# Nanobody variants against a heavy-metal-associated domain

The target is a heavy-metal-associated domain-containing protein from Pseudomonadota.

Target sequence: MIELQVSGMSCSHCVNAVTKSVQEVDHDATVDVDLSQQKVTVQTSAPVERIASAVEEAGYPVRSSHVM

Starting nanobody, numbered sequentially rather than by an antibody scheme: QLQLVESGGGLVQPGGSLRLSCEASGFTDSSRSQAWYRQAPGKQRELVAFILRSGLINYADSVKGRFTISRDNAKNTVYLQMNSLRPEDTAIYYCAKYQRDSSGKFERYWGKGTPVTVSS

A model of the two together, with the target as the first chain:
Amino acid sequence: MIELQVSGMSCSHCVNAVTKSVQEVDHDATVDVDLSQQKVTVQTSAPVERIASAVEEAGYPVRSSHVM
Amino acid sequence: QLQLVESGGGLVQPGGSLRLSCEASGFTDSSRSQAWYRQAPGKQRELVAFILRSGLINYADSVKGRFTISRDNAKNTVYLQMNSLRPEDTAIYYCAKYQRDSSGKFERYWGKGTPVTVSS
Repeated sequence: MIELQVSGMSCSHCVNAVTKSVQEVDHDATVDVDLSQQKVTVQTSAPVERIASAVEEAGYPVRSSHVM
Repeated sequence: QLQLVESGGGLVQPGGSLRLSCEASGFTDSSRSQAWYRQAPGKQRELVAFILRSGLINYADSVKGRFTISRDNAKNTVYLQMNSLRPEDTAIYYCAKYQRDSSGKFERYWGKGTPVTVSS
């Protein structure tokens, strides 16, 4: 499980964009986006580097990452 | 054509240091995320360190405090400074970088690797 602190997520459209970008890396990933905390939580077997890179490609800078 | 070339590997004694380089060519965005992975014989390739477009840096727990990743965008080059090397750091070290392919898909590209052996 990967937890990212992100910036720039202001609306529910951002949830879809982040989810699609992460699932491009891992189709089976479960993505939870918390807009109030600016936090993305991902259940995946993919490396944190791939997930964080995908989120940044969606337009949302990653401030920190943590593997749980 | 997209190319990543690693260099700087070699044979070093425990406690020694090496600096790896990864030069990228043909990539359209020098600031895209790059990573170092390593693969020891008989083991799966594992993440060592990465640097994101935003500049965020992360390390595997096994190398924290000993390895430092850095990037020179003007030279399209990423470095891995490896200090206090241990025999368990013995592996082939691979550079990875992201690019969108011609269909728009976000893909990860690999270099051929540079071998590092830490042995007394």

All structures and binding effects described here are predicted by computation, and none has been measured in a laboratory.

## Design 1: L52T

L52T, in CDR2, is predicted to be deleterious. Leucine lies against target A52, E56 and V62, whereas the threonine variant cannot be placed reliably on the target. A shorter, more polar side chain probably covers this largely nonpolar patch less well. The starting sequence remains the baseline.

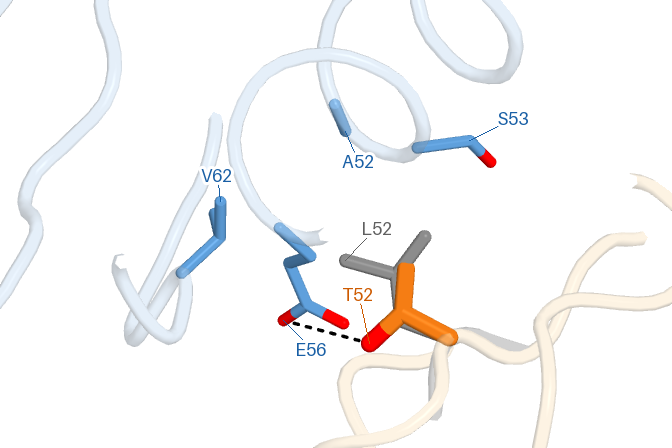
L52T beside target A52, S53, E56 and V62, with the old side chain in gray, the new one in orange and target residues in blue. Each close-up shows one of several predicted models, with close polar atoms joined by dashes; some don't hold up in repeat predictions, and the text doesn't count them.

## Design 2: S54Y+K105R

S54Y+K105R ranks higher and becomes the baseline. In CDR2, serine hydrogen-bonds to target E56 and the backbone of target V62; tyrosine trades these bonds for packing against target E56 and P61. In CDR3, K105 only grazes target E24, and arginine makes no lasting contact. The tyrosine is the likelier contributor, since aromatic rings pair well with proline, but the two changes are not tested separately.

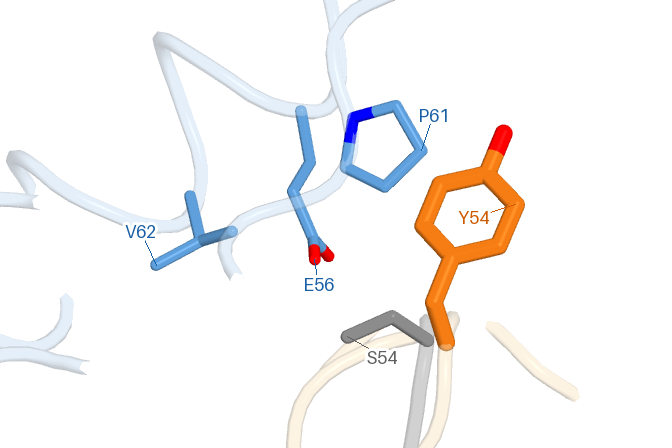
S54Y with target E56, P61 and V62.

## Design 3: F106L

The CDR3 change F106L is predicted to be neutral. Phenylalanine rests on the target helix at S53 and E57, and leucine keeps only the E57 contact. Binder R53 gains a salt bridge to that glutamate while binder R100 stops packing against it. The gains and losses may cancel, and the baseline keeps F106.

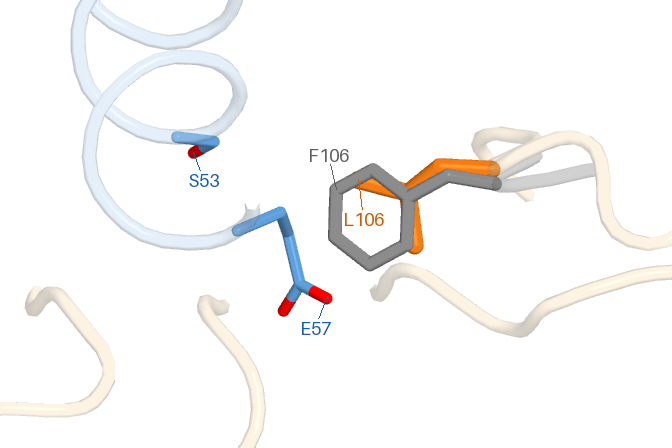
F106L with target S53 and E57.

## Design 4: Y98R+F106L

Y98R+F106L ranks lower and is not kept. Y98, in CDR3, spreads across target E49, R50 and S53, while arginine offers only a hydrogen bond to target S53. L106 again touches just target E57. Because F106L alone is neutral on this baseline, Y98R is the probable cause: it gives up packing and may bring a positive charge too near target R50.

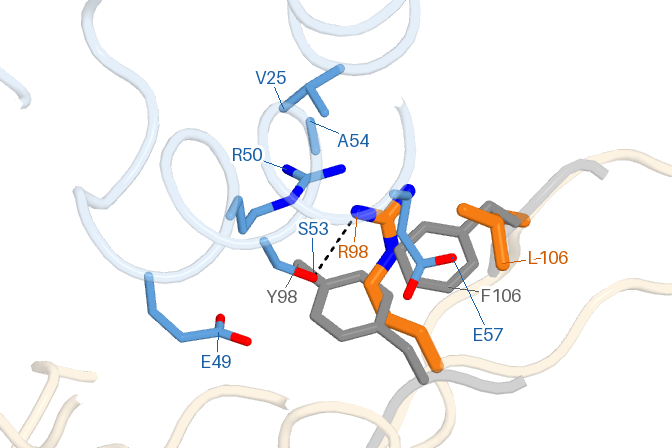
Y98R+F106L with target residues including E49, R50, S53 and E57.

## Design 5: Y98Q+R108Y

Two CDR3 changes, Y98Q+R108Y, are predicted to be beneficial together. Glutamine replaces the packing of Y98 with hydrogen bonds to both the side chain and the backbone of target R50. Binder R108 forms a salt bridge with target E49 but also lies against the like-charged target R50. Tyrosine packs on both residues and hydrogen-bonds to the glutamate.

The rest of the loop adjusts. Binder R100 leaves target E57 and bonds to target S21, and binder F106 leaves target S53 and reaches target E24 and V25. Uncharged polar groups may suit the target's adjacent opposite charges, although neither change can be credited alone. Both enter the baseline.

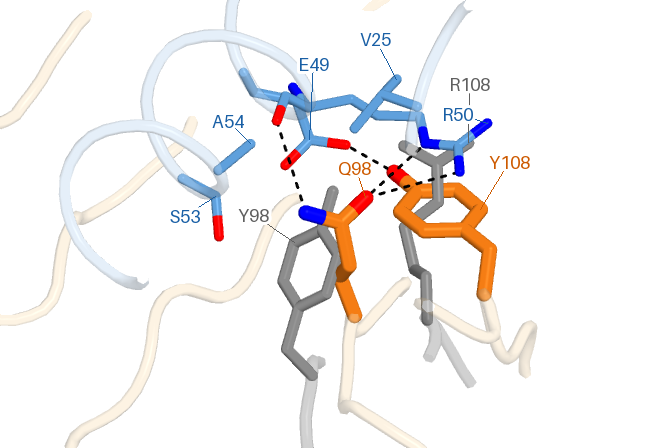
Y98Q+R108Y with target V25, E49, R50, S53 and A54.

## Design 6: F106H+Y108K

With F106H+Y108K, the design ranks lower. Histidine retains the phenylalanine's packing on target E24, V25, A54 and E57 and adds hydrogen bonds to target S21 and, through its own backbone, target R50. However, binder R100 loses its bond to that serine. K108 forms a salt bridge with target E49 but returns a positive charge to the vicinity of target R50. Either repulsion or competition for the serine could explain the result, and neither change is kept.

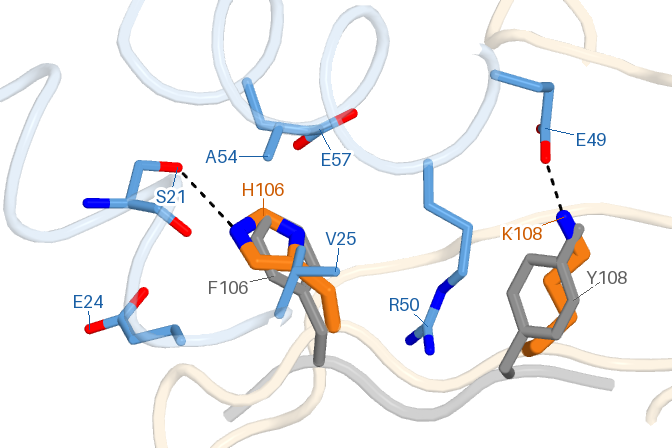
F106H+Y108K with target residues including S21, E24, E49, R50 and E57.

## Design 7: R100V

R100V, in CDR3, is predicted to be strongly deleterious. Arginine hydrogen-bonds to target S21 and pairs with the charge of target E24; the short, nonpolar valine can do neither and finds no stable partner. The nanobody also shifts on the target, and its Q98 loses the bond to the target R50 backbone. R100 appears to help anchor the loop and stays in the baseline.

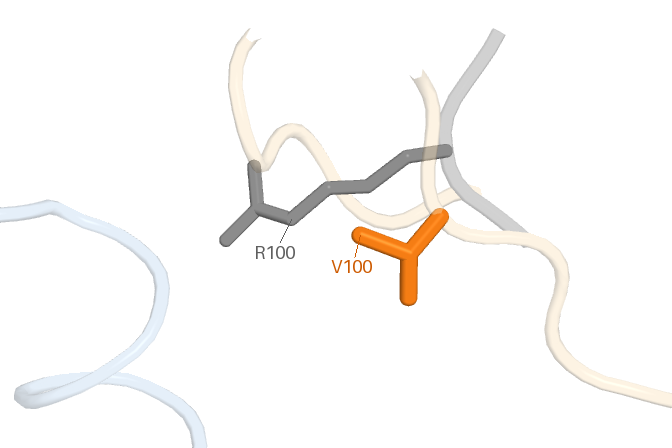
R100V, with the previous binder superposed on the new pose and no target residue near enough to draw.

## Design 8: Q98W

Q98W ranks far lower than the baseline. Tryptophan packs against target E49 and hydrogen-bonds to target S53, but the glutamine's bonds to target R50 disappear. Binder A35 and L47 also lose contact with target E49, and binder S33 with target S53, though R100 and F106 in CDR3 gain contacts. The bulky ring seems to disturb neighboring interactions, so its own contacts may come at a high price. The change is dropped.

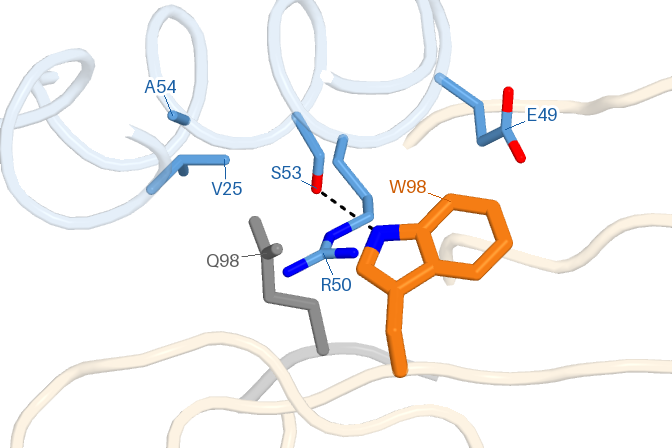
Q98W with target V25, E49, R50, S53 and A54.

## Design 9: F50H+N58S

The CDR2 pair F50H+N58S is predicted to be strongly deleterious and is discarded. In the baseline, F50 covers target V48 and E49, and N58 hydrogen-bonds to S65 on a target strand. The variant has no dependable modelled position, so its contacts are unknown. Histidine may be too polar for the valine, or serine too short to reach the strand, or both.

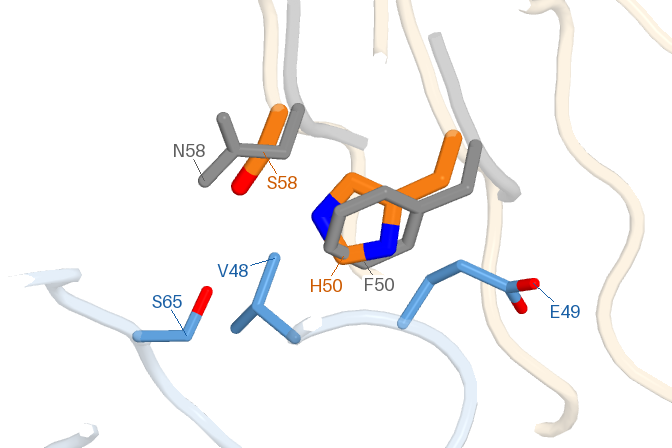
F50H+N58S with target V48, E49 and S65.

## Design 10: Q98I

Q98I ranks lower, leaving the baseline unchanged. The isoleucine side chain cannot reproduce the glutamine's hydrogen bonds to target R50 and makes no persistent contact in their place. Together with Q98W, this suggests that the position rewards well-placed polar groups more than hydrophobic bulk.

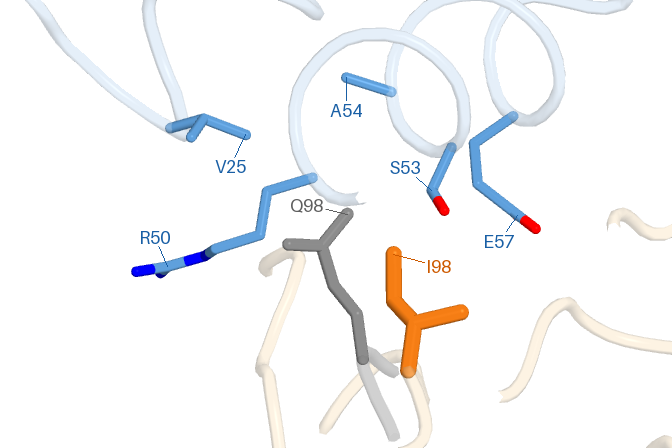
Q98I with target V25, R50, S53, A54 and E57.

## Design 11: R53Y+Y108V

R53Y+Y108V is predicted to be neutral and is not adopted. Binder position 53, in CDR2, bonds to target E56 through its backbone, which tyrosine does just as arginine does. V108 still touches target R50 but gives up the interactions of Y108 with target E49. Meanwhile, the backbone of binder F106 gains hydrogen bonds to target E24 and R50, which may compensate.

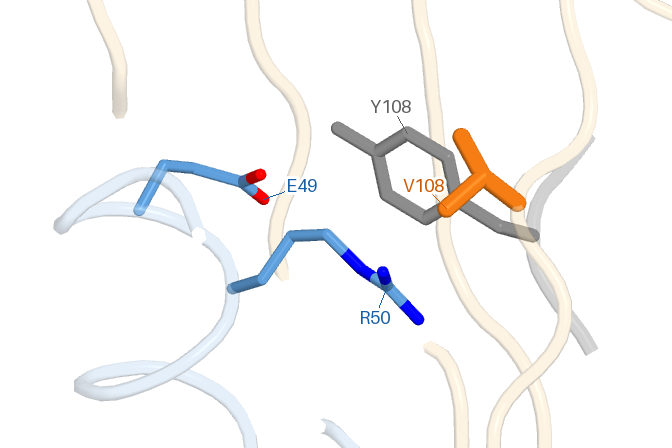
Y108V with target E49 and R50.

## Design 12: F106L

On the present baseline, F106L ranks higher and is carried forward. Leucine keeps the packing on target E24, A54 and E57 and loses that on target V25. Target S53 exchanges its hydrogen bond with binder S33 for one with binder Q98.

The same change is neutral in design 3, before Y98Q+R108Y alters the loop's contacts. The smaller side chain may now let Q98 settle more closely against the helix. A change can therefore be worth retesting once its neighbors differ.

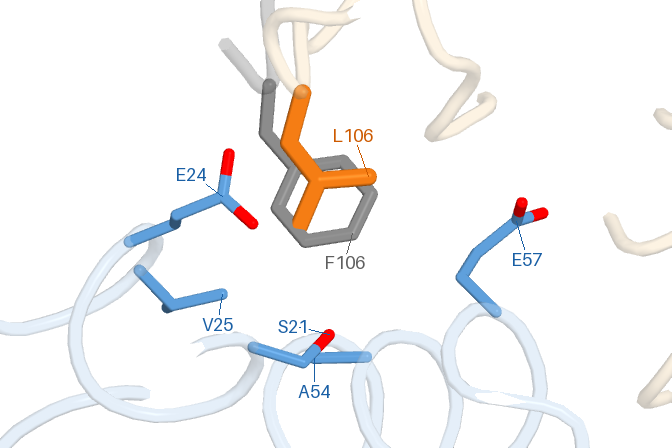
F106L with target S21, E24, V25, A54 and E57.

## Design 13: Q98W+Y108L

Q98W+Y108L ranks far lower and is set aside. Tryptophan preserves the packing on target R50 and S53 and the bond to the serine, but loses the hydrogen bonds to the arginine. L108 abandons target E49 and only brushes target R50. Despite some gains elsewhere, binder A35, Y37 and F50 lose their packing on target E49, P47 and V48, respectively. The disruption resembles that from Q98W alone, although Y108L may add to it.

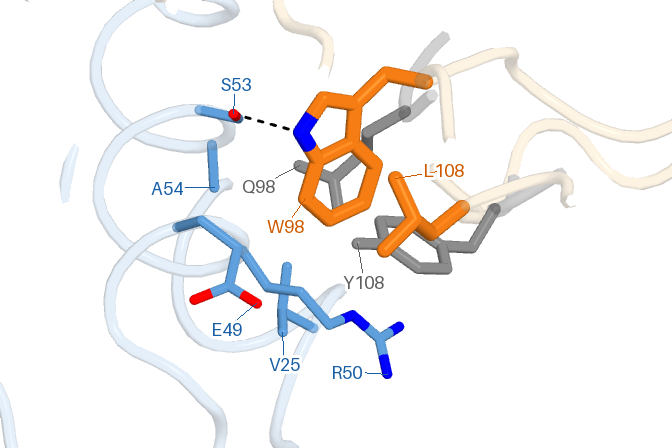
Q98W+Y108L with target V25, E49, R50, S53 and A54.

## Design 14: R105N

The predicted effect of R105N is neutral. Arginine makes only glancing contact with target E24, and asparagine has no consistent partner. This CDR3 position seems to contribute little to the interface, even with an acidic residue nearby. The baseline retains R105.

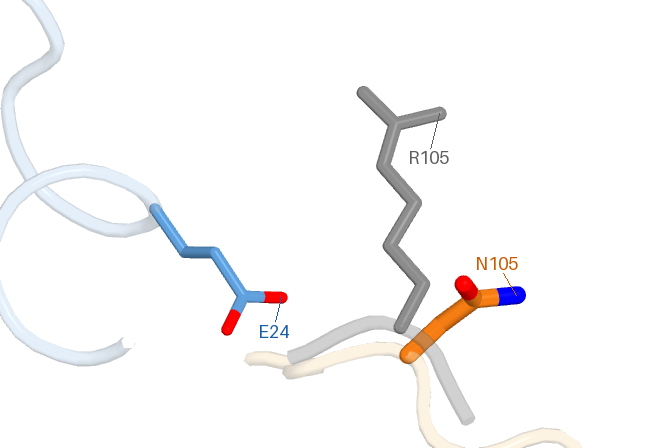
R105N with target E24.

## Design 15: L56Y+R100S

L56Y+R100S is predicted to be strongly deleterious and is not kept. L56, in CDR2, lies along target V62, R63 and S64, while binder R100 holds target S21 and E24. No trustworthy complex emerges for the variant, so new contacts cannot explain the result. Design 7 suggests that losing the arginine is costly, but this pair alone cannot apportion the effect.

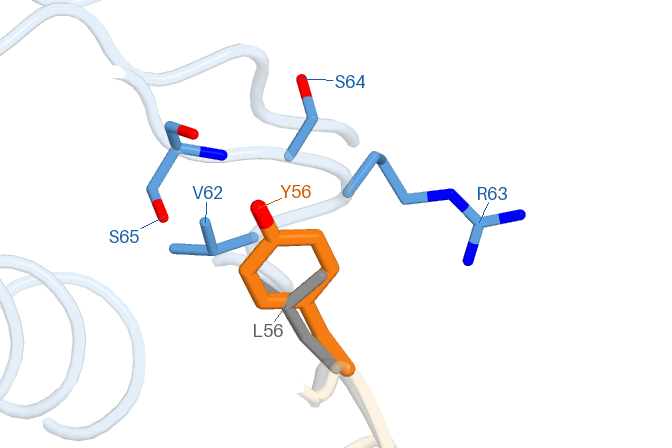
L56Y, with the variant superposed on the earlier design's pose, beside target V62, R63, S64 and S65.

## Design 16: L56Y

By itself, L56Y ranks far lower than the baseline. Tyrosine keeps the leucine's partners and adds packing and hydrogen bonds to target S65, while binder Y37, in the framework, loses its packing on target P47. These contacts do not readily explain so large a drop, though the larger ring might impair the fit elsewhere. Extra contacts do not guarantee a higher rank, and L56 stays.

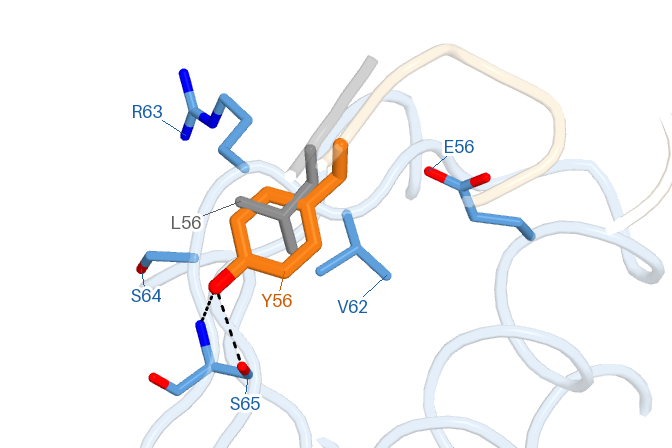
L56Y with target E56, V62, R63, S64 and S65.

## Design 17: L52Y+N58T

L52Y+N58T is predicted to be strongly deleterious, so the baseline stands. Y52 keeps the leucine's contacts with target A52 and E56 but touches target E49 in place of S53. T58 loses the asparagine's hydrogen bond to target S65. Binder R32, S33 and R100 gain polar contacts, yet binder A35, Y37 and F50 lose packing along target P47 to E49, as in design 13. Crowding by the ring, the missing bond, or both may be responsible.

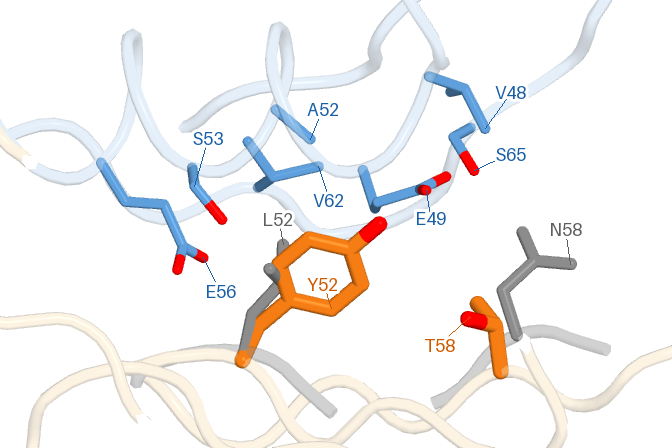
L52Y+N58T with target residues including E49, A52, S53, E56 and S65.

## The highest-ranking design

Design 12 is the best overall. It carries S54Y+Y98Q+K105R+F106L+R108Y, ranks far higher than the starting nanobody and has a confidently predicted interface.

Final sequence: QLQLVESGGGLVQPGGSLRLSCEASGFTDSSRSQAWYRQAPGKQRELVAFILRYGLINYADSVKGRFTISRDNAKNTVYLQMNSLRPEDTAIYYCAKQQRDSSGRLEYYWGKGTPVTVSS

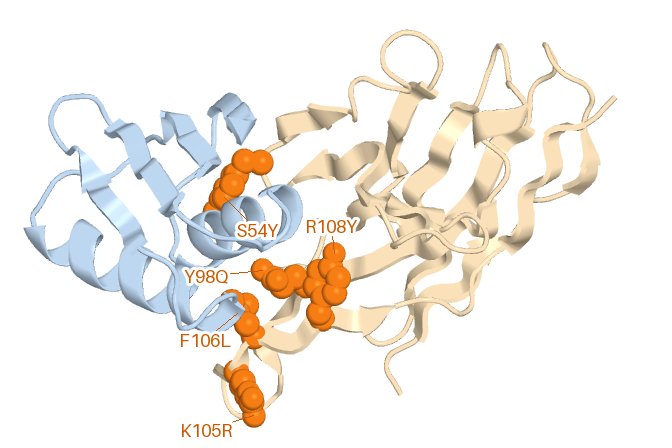
The whole final complex, with the target in pale blue, the binder in pale orange and the side chains that differ from the start as orange spheres.

## What the predictions favor

In CDR2, the predictions favor medium-sized hydrophobic side chains at two positions: L52 against target A52, S53 and E56, and L56 along target V62 to S64. The best design also places Y54 against target P61, and keeps F50 on target V48 and E49 and N58 bonded to target S65, although these three positions are changed only in pairs. Binder A35, Y37 and L47 complete the contacts around target E49.

In CDR3, they favor specific polar interactions: the amide of Q98 with target R50 and S53, and the long, positive R100 with target S21 and E24. In this setting, leucine is preferred to phenylalanine at binder position 106. Position 108 appears to suit an uncharged residue such as tyrosine, which can contact target E49 and R50 without repelling either. Binder position 105 tolerates change, and position 53 may do so as well.

The predictions disfavor large aromatic replacements for binder L56 and Q98, and the loss of binder R100. Designs that replace binder L52 or introduce a positive charge at binder position 98 or 108 also rank lower. Bulky changes deserve particular caution when their new contacts come at the expense of packing on target P47 to E49.